Side-chain requirements for a minibinder against a streptococcal maturase domain

A protein surface that mixes nonpolar side chains with arginine and lysine poses a problem of solvation: a partner must cover the nonpolar groups while leaving each charge access to water or a polar contact. The target here, the maturase-specific domain of a Streptococcus group II intron protein, presents such a surface, largely on its helices. All structures are computed, so every effect on binding is a prediction rather than a measurement.

Target sequence: MSIRGWINYFSLGNMKSIVTSIDERLRTRLRVIIWKQWKKKSRRLWGLLKLGVPKWIADKVSGWGDHYQLVAQKSVIKRAISKPVLKKRGLVSCLDYYLERHVLKVS

Starting minibinder, 78 residues: SEYREILREFEREVERELEGASPAERALGEAAMALARSFLRVLREFGISPEAVREFMREAMREFREILERIREAERRQ

Computed backbone of the complex, before any changes:
């Protein structure tokens, strides 16, 4: 594999994988920091409702306590503080940003 | 505000890591800074304390450095 082939690999192919990993890790960390900041059941319920989480989900999830990393990784938490919910609140996807810039550079 | 200062600090650190960086590394850093701006906006909207935001930004910077090192290490093995 040539030096030019290695540069192309890191520039074009590998970037998508890297930015997808960043998005996933950052969403998990965002969920952890939110859960740590919301210390009480009532605060967690209010916060989930403000994010637009349906009440029946918010009621169930708000009682899950302080296991921050485990809570952040649960599928119900990921559905409650979801990628669409975060996107609606203005969270930019690193993958979308990369694809947008890559398409513009090609055209 | 204190949120703006946290963002500026993150951006300064990213720019330091990008000195002499390849186009791919530069693109990653620009994406990281755009993402940091959007994360700060979300965290501020929901009243997350500046202290907690600073901790989050430190973690984000640590991850950014790790990814850069992986890219640079792979290039050295050519």
């Amino acid at each position: 594999m040539s030096i030019r082939g290695w540069i192309n690999y890191f520039s074009l192919g590998n970037m998508k994988s890297i930015v997808t990993s960043i998005d996933e890790r950052l969403r998990t960390r965002l969920r952890v920091i939110i859960w740590k900041q919301w210390k009480k059941k009532s605060r967690r319920l209010w916060g989930l409702l403000k994010l637009g989480v349906p009440k029946w989900i918010a009621d169930k999830v708000s009682g899950w306590g302080d296991h921050y990393q485990l809570v952040a990784q649960k599928s119900v938490i990921k559905r409650a503080i979801s990628k669409p919910v975060l996107k609606k609140r203005g969270l930019v996807s690193c993958l979308d940003y990369y694809l947008e810039r890559h398409v513009l550079k090609v055209s | 505000s204190e949120y703006r200062e946290i963002l500026r600090e993150f951006e300064r650190e990213v720019e330091r890591e990008l000195e002499g960086a390849s186009p791919a590394e530069r693109a990653l850093g620009e994406a990281a800074m755009a993402l940091a701006r959007s994360f700060l906006r979300v965290l501020r909207e929901f009243g997350i304390s500046p202290e907690a935001v600073r901790e989050f930004m430190r973690e984000a910077m640590r991850e950014f450095r790790e990814i850069l090192e992986r890219i640079r290490e792979a290039e050295r093995r050519q």

Each candidate is compared with the parent sequence, the best design up to that point, and replaces it only by outperforming it. Mutations always refer to the binder.

The predicted change in binding for F39R, in helix 2, is negligible. Phenylalanine lies against target L26, L30 and L91. Arginine gives up L30 but forms a salt bridge with target D23 as the binder shifts position, so the ion pair may offset the lost nonpolar contact.

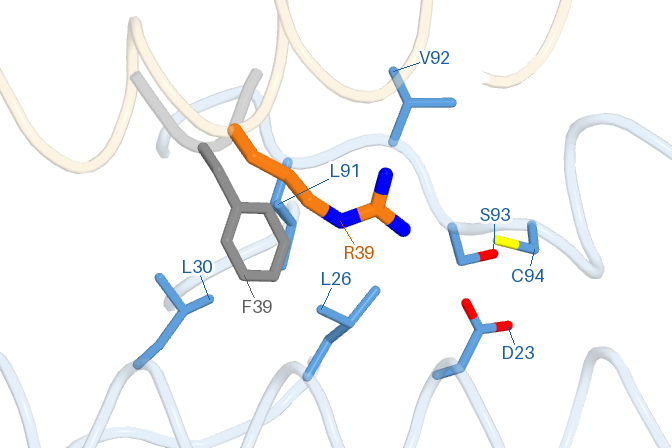
F39R, with the old side chain gray, the new one orange, and target residues including D23, L26, L30 and L91 blue. The close-ups each come from a single predicted structure, whose polar contacts are dashed; the description keeps to bonds found in a majority of the models.

Q78R leaves an equally good binder in the model. The terminal glutamine rests on target W6, whereas arginine only grazes target F10, suggesting that the original contact contributes little.

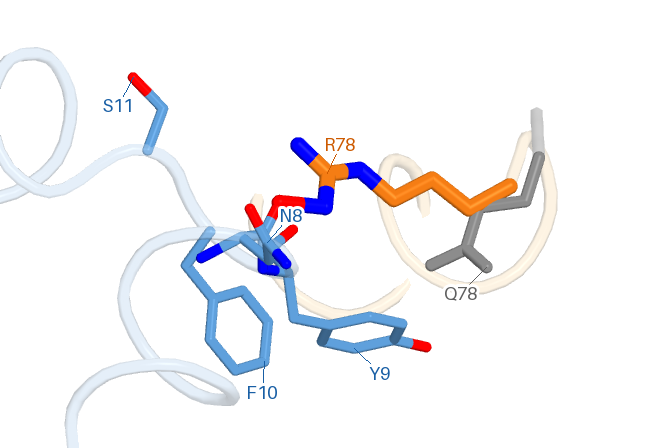
Q78R near target Y9 and F10, with the old binder superimposed on the new pose.

For E59D, in helix 3, the model expects binding to hold. Aspartate, shorter by a methylene group, loses the salt bridge with target R29, which therefore appears dispensable.

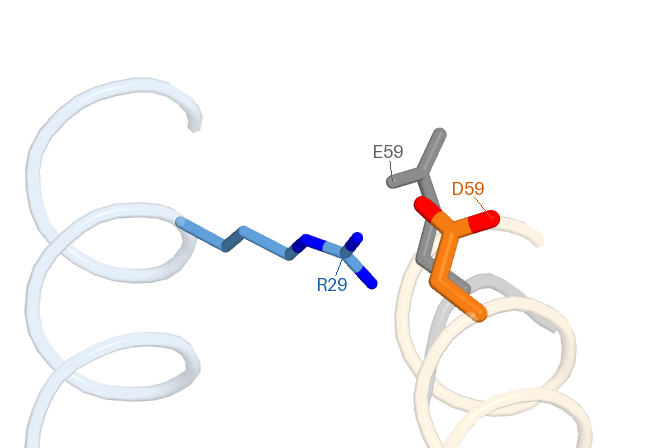
E59D beside target R29.

Together, E30I, A31M and A52Y produce no appreciable change in computed binding. Binder residue 30 remains marginal to target Y97, while M31 keeps alanine's contact with Y97 and adds target C94. Binder Y52 meets target K36 and Q37 and hydrogen-bonds to K39. Elsewhere, binder E55 pairs with K36 as E59 parts from target R29. The added contacts bring no evident net benefit.

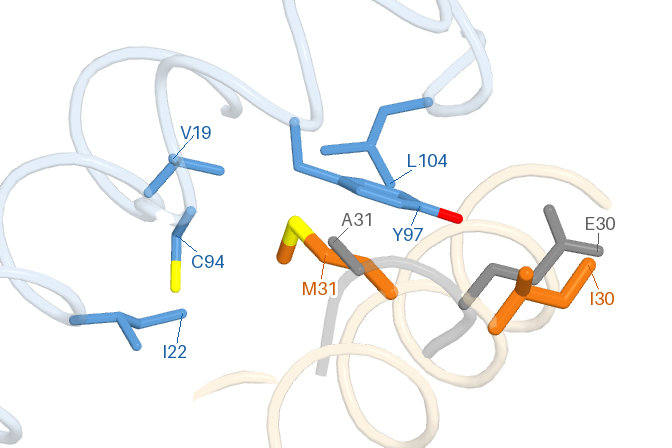
A31M and E30I with target residues including C94 and Y97.

A74W yields a binder of similar predicted strength. Tryptophan settles against target W6, which alanine scarcely reaches, but this aromatic contact near the end of helix 3 apparently adds little.

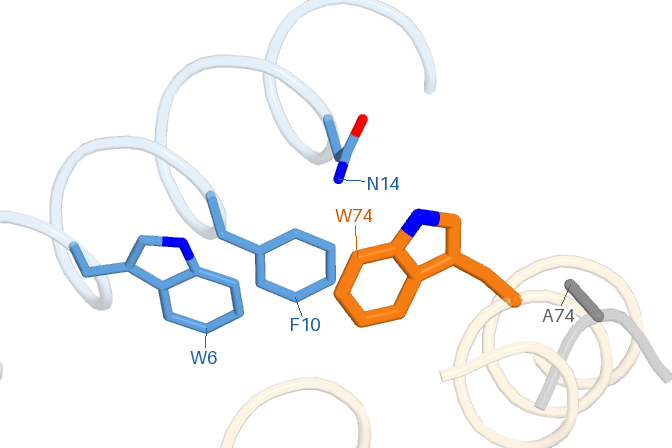
A74W with target W6, F10 and N14.

For I71E, binding is expected to fall. The parent isoleucine has no consistent target contact, and the candidate cannot be placed reliably, so contacts do not explain the loss. A charge may be poorly tolerated in this part of helix 3.

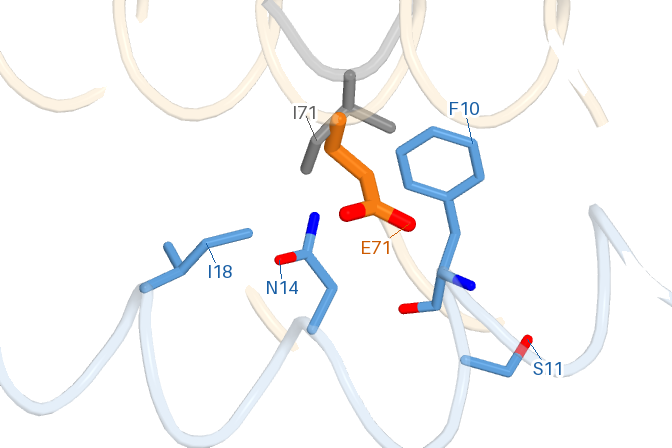
I71E superimposed on the earlier pose, near target F10, S11, N14 and I18.

The computed effect of Q78I is neutral. Glutamine contacts target W6, but the candidate's placement is uncertain, leaving the role of isoleucine unknown and the result tentative.

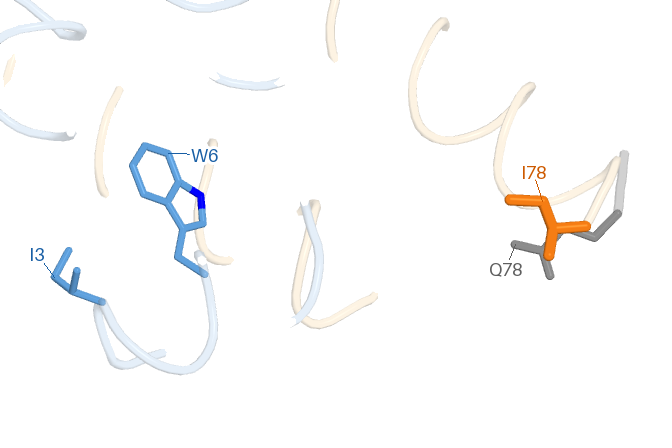
Q78I with target I3 and W6.

E75R leaves predicted affinity essentially unchanged. Neither side chain engages the target consistently, which probably explains why the charge can be reversed.

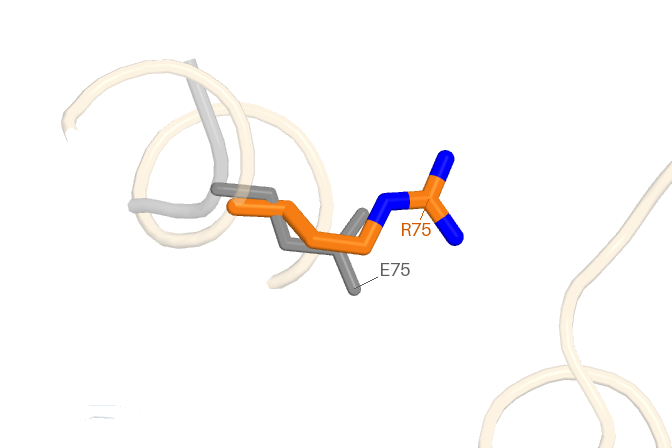
E75R, with the old binder superimposed on the new pose and no target residue close enough to draw.

For A32P, the model expects binding to rise. Neither residue makes a persistent target contact. Elsewhere, binder F46 gains target G47 and binder E63 gains target I22, while binder I67 loses target I18. Proline lacks the amide hydrogen used in helical hydrogen bonding and may bend helix 2 into a better fit, although this is an inference. A32P enters the parent sequence.

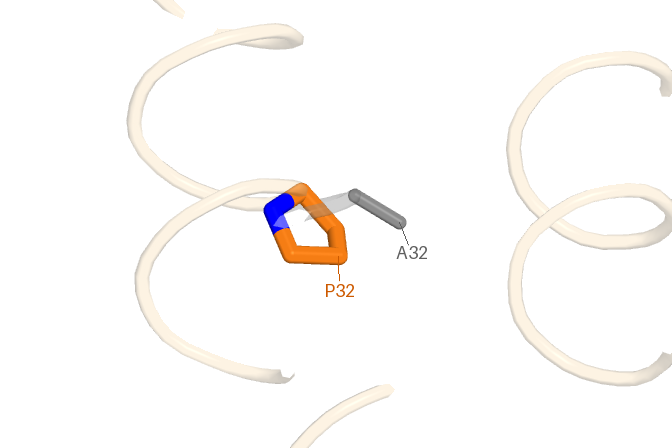
A32P, with no target residue close enough to draw.

The combination of E45L, E59Q and R70F makes little difference to predicted binding. Binder positions 45 and 59 lose their salt bridges to target R89 and R29, respectively. L45 stays against target K50 and adds a backbone hydrogen bond to it, while F70 extends arginine's contact with target I18 to N14 and M15. These gains and losses may cancel.

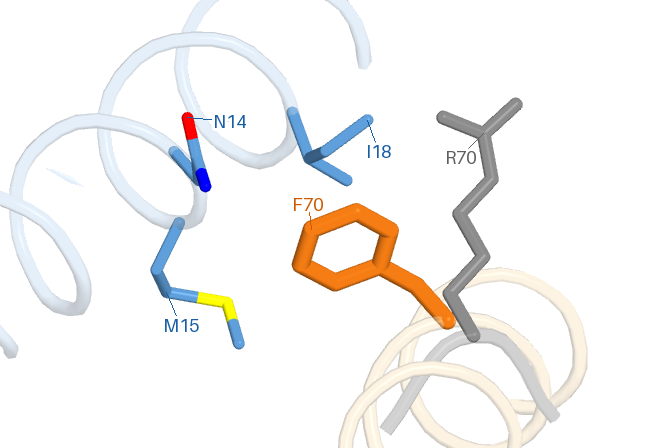
R70F with target N14, M15 and I18.

R70K gives an equally good binder by prediction. Lysine preserves both the positive charge and the contact with target I18, consistent with a conservative substitution.

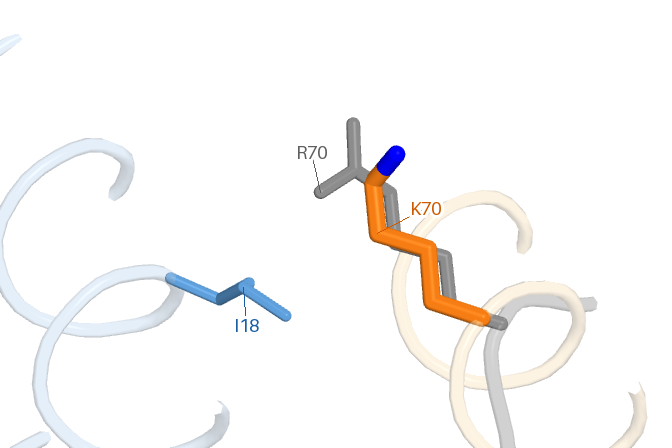
R70K beside target I18.

For A24E, I48L and E59A together, the model expects binding to rise sharply. Binder E24 retains target W6 but loses F10, and L48, in the loop after helix 2, meets target I34 and Q37 as isoleucine does. A59 gives up the salt bridge to target R29. Nearby, binder F46 exchanges target G47 and K50 for I34 and L86, and binder E45 lies more closely against target R89, although binder F39 loses target L26. A better nonpolar seat for F46 is a plausible explanation, but no single mutation can be credited. All three pass into the parent sequence.

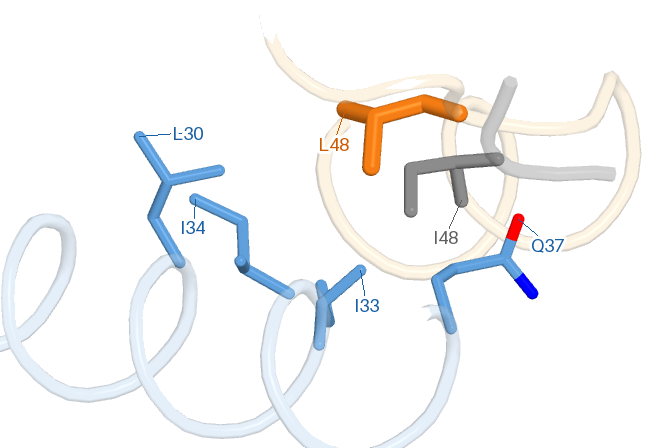
I48L with target L30, I33, I34 and Q37.

The predicted effect of F46M is a decrease in binding. Phenylalanine sits among target I34, W38, L51, L86 and R89, with a backbone hydrogen bond to W38. Methionine retains only I34 and L51. Although both are hydrophobic, a broad, rigid ring seems to fill this pocket better than a narrow, flexible chain.

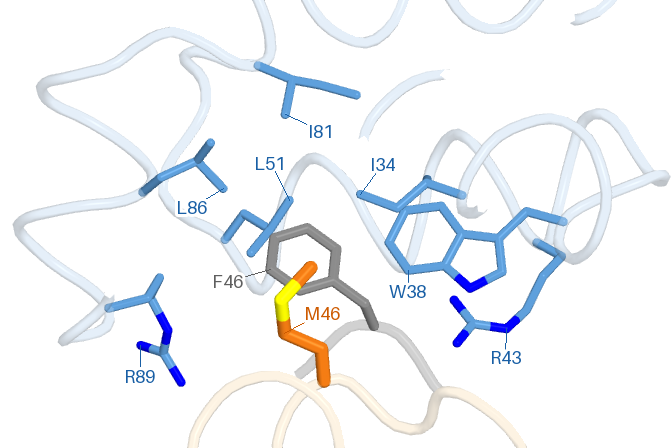
F46M among target residues including I34, W38, L51, L86 and R89.

I71L leaves the modelled binder about as strong as before. In the current parent sequence, isoleucine touches target W6 and F10, whereas leucine holds neither consistently. Set beside I71E, this suggests that nonpolar character matters more here than those particular contacts.

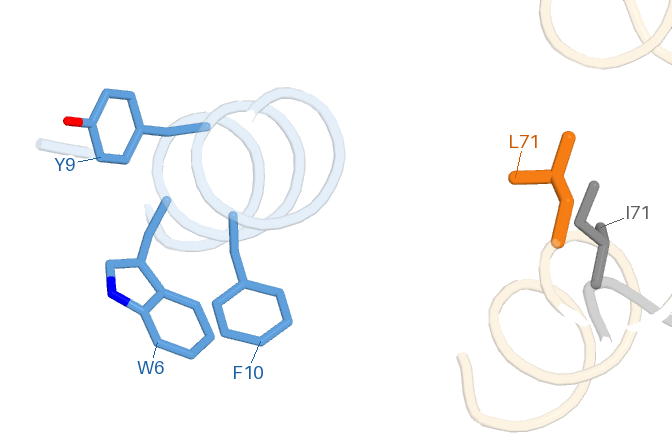
I71L with target W6, Y9 and F10.

For E25Y, E45G and A59I together, binding is expected to fall. Binder position 25 loses target W6, and position 45 loses both its packing and its salt bridge with target R89, while I59 gains contact with target R29. Glycine may also loosen helix 2, a cost that leucine at position 45 would avoid, but the individual effects are not separated.

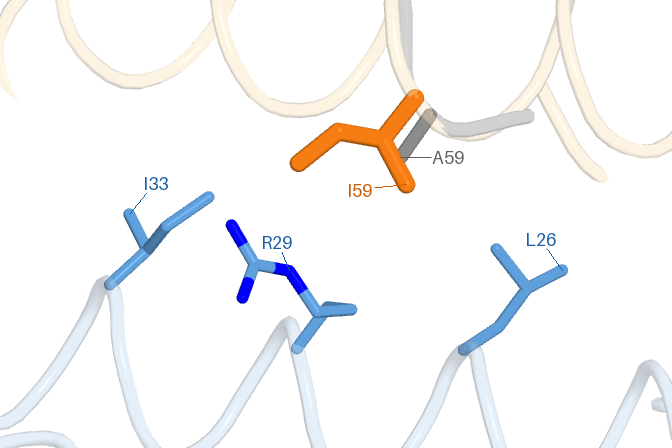
A59I with target L26, R29 and I33.

The computed change for L43A is an increase in binding. Although binder L43 contacts target L30 in the starting design, it has no stable target partner in the parent sequence, and neither does alanine. Binder L35 gains target L91 and binder L48 gains target I33, while F46 loses target L86. The smaller side chain may let its neighbours settle differently against the target. L43A is retained.

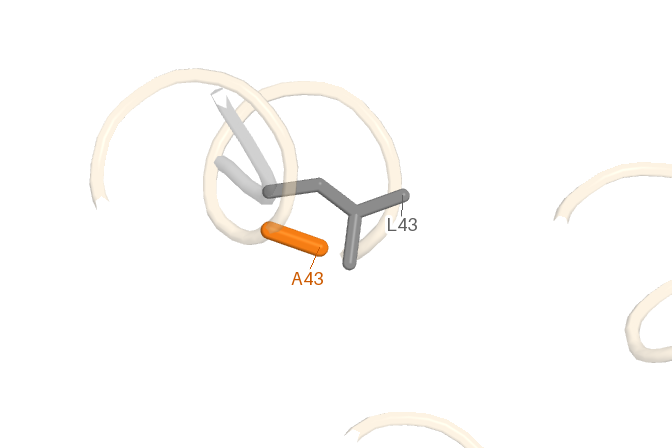
L43A, with no target residue close enough to draw.

The best design overall carries A24E, A32P, L43A, I48L and E59A. It is predicted to bind far better than the starting design, and its interface is modelled with confidence.

Final sequence: SEYREILREFEREVERELEGASPEERALGEAPMALARSFLRVAREFGLSPEAVREFMRAAMREFREILERIREAERRQ

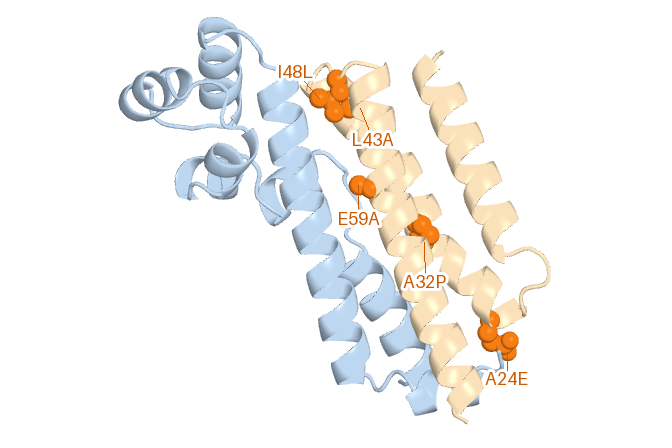
The final complex, with the target pale blue, the binder pale orange and side chains that differ from the start as orange spheres.

For this target, the predictions favor a nonpolar face spanning binder helices 2 and 3. The clearest preference is for an aromatic ring at binder position 46, set among target I34, W38, L51 and R89, with the aliphatic binder L48 nearby on target I33, I34 and Q37. Binder L35, F39 and V42 gather around target L91, although position 39 also tolerates arginine. Binder F56 covers target L26, L30 and I33, and binder I67 covers target M15, I18 and I22. Among the polar contacts, binder S38 hydrogen-bonds to the backbone of target V92, and binder E30, E45, E55 and E63 pair with target R101, R89, R29 or K36, and R25, respectively. Most of these roles rest on the modelled structure rather than on isolated mutations.

The predictions also favor proline at binder position 32 and alanine at 43, both apparently acting indirectly, and they require no acid at 59. They argue against methionine at 46, glutamate at 71, and the combination of tyrosine at 25, glycine at 45 and isoleucine at 59. The substitutions examined at 74, 75 and 78 offer no predicted gain, so the seating of helix 2 and its following loop appears more valuable than added contact at the binder's C terminus.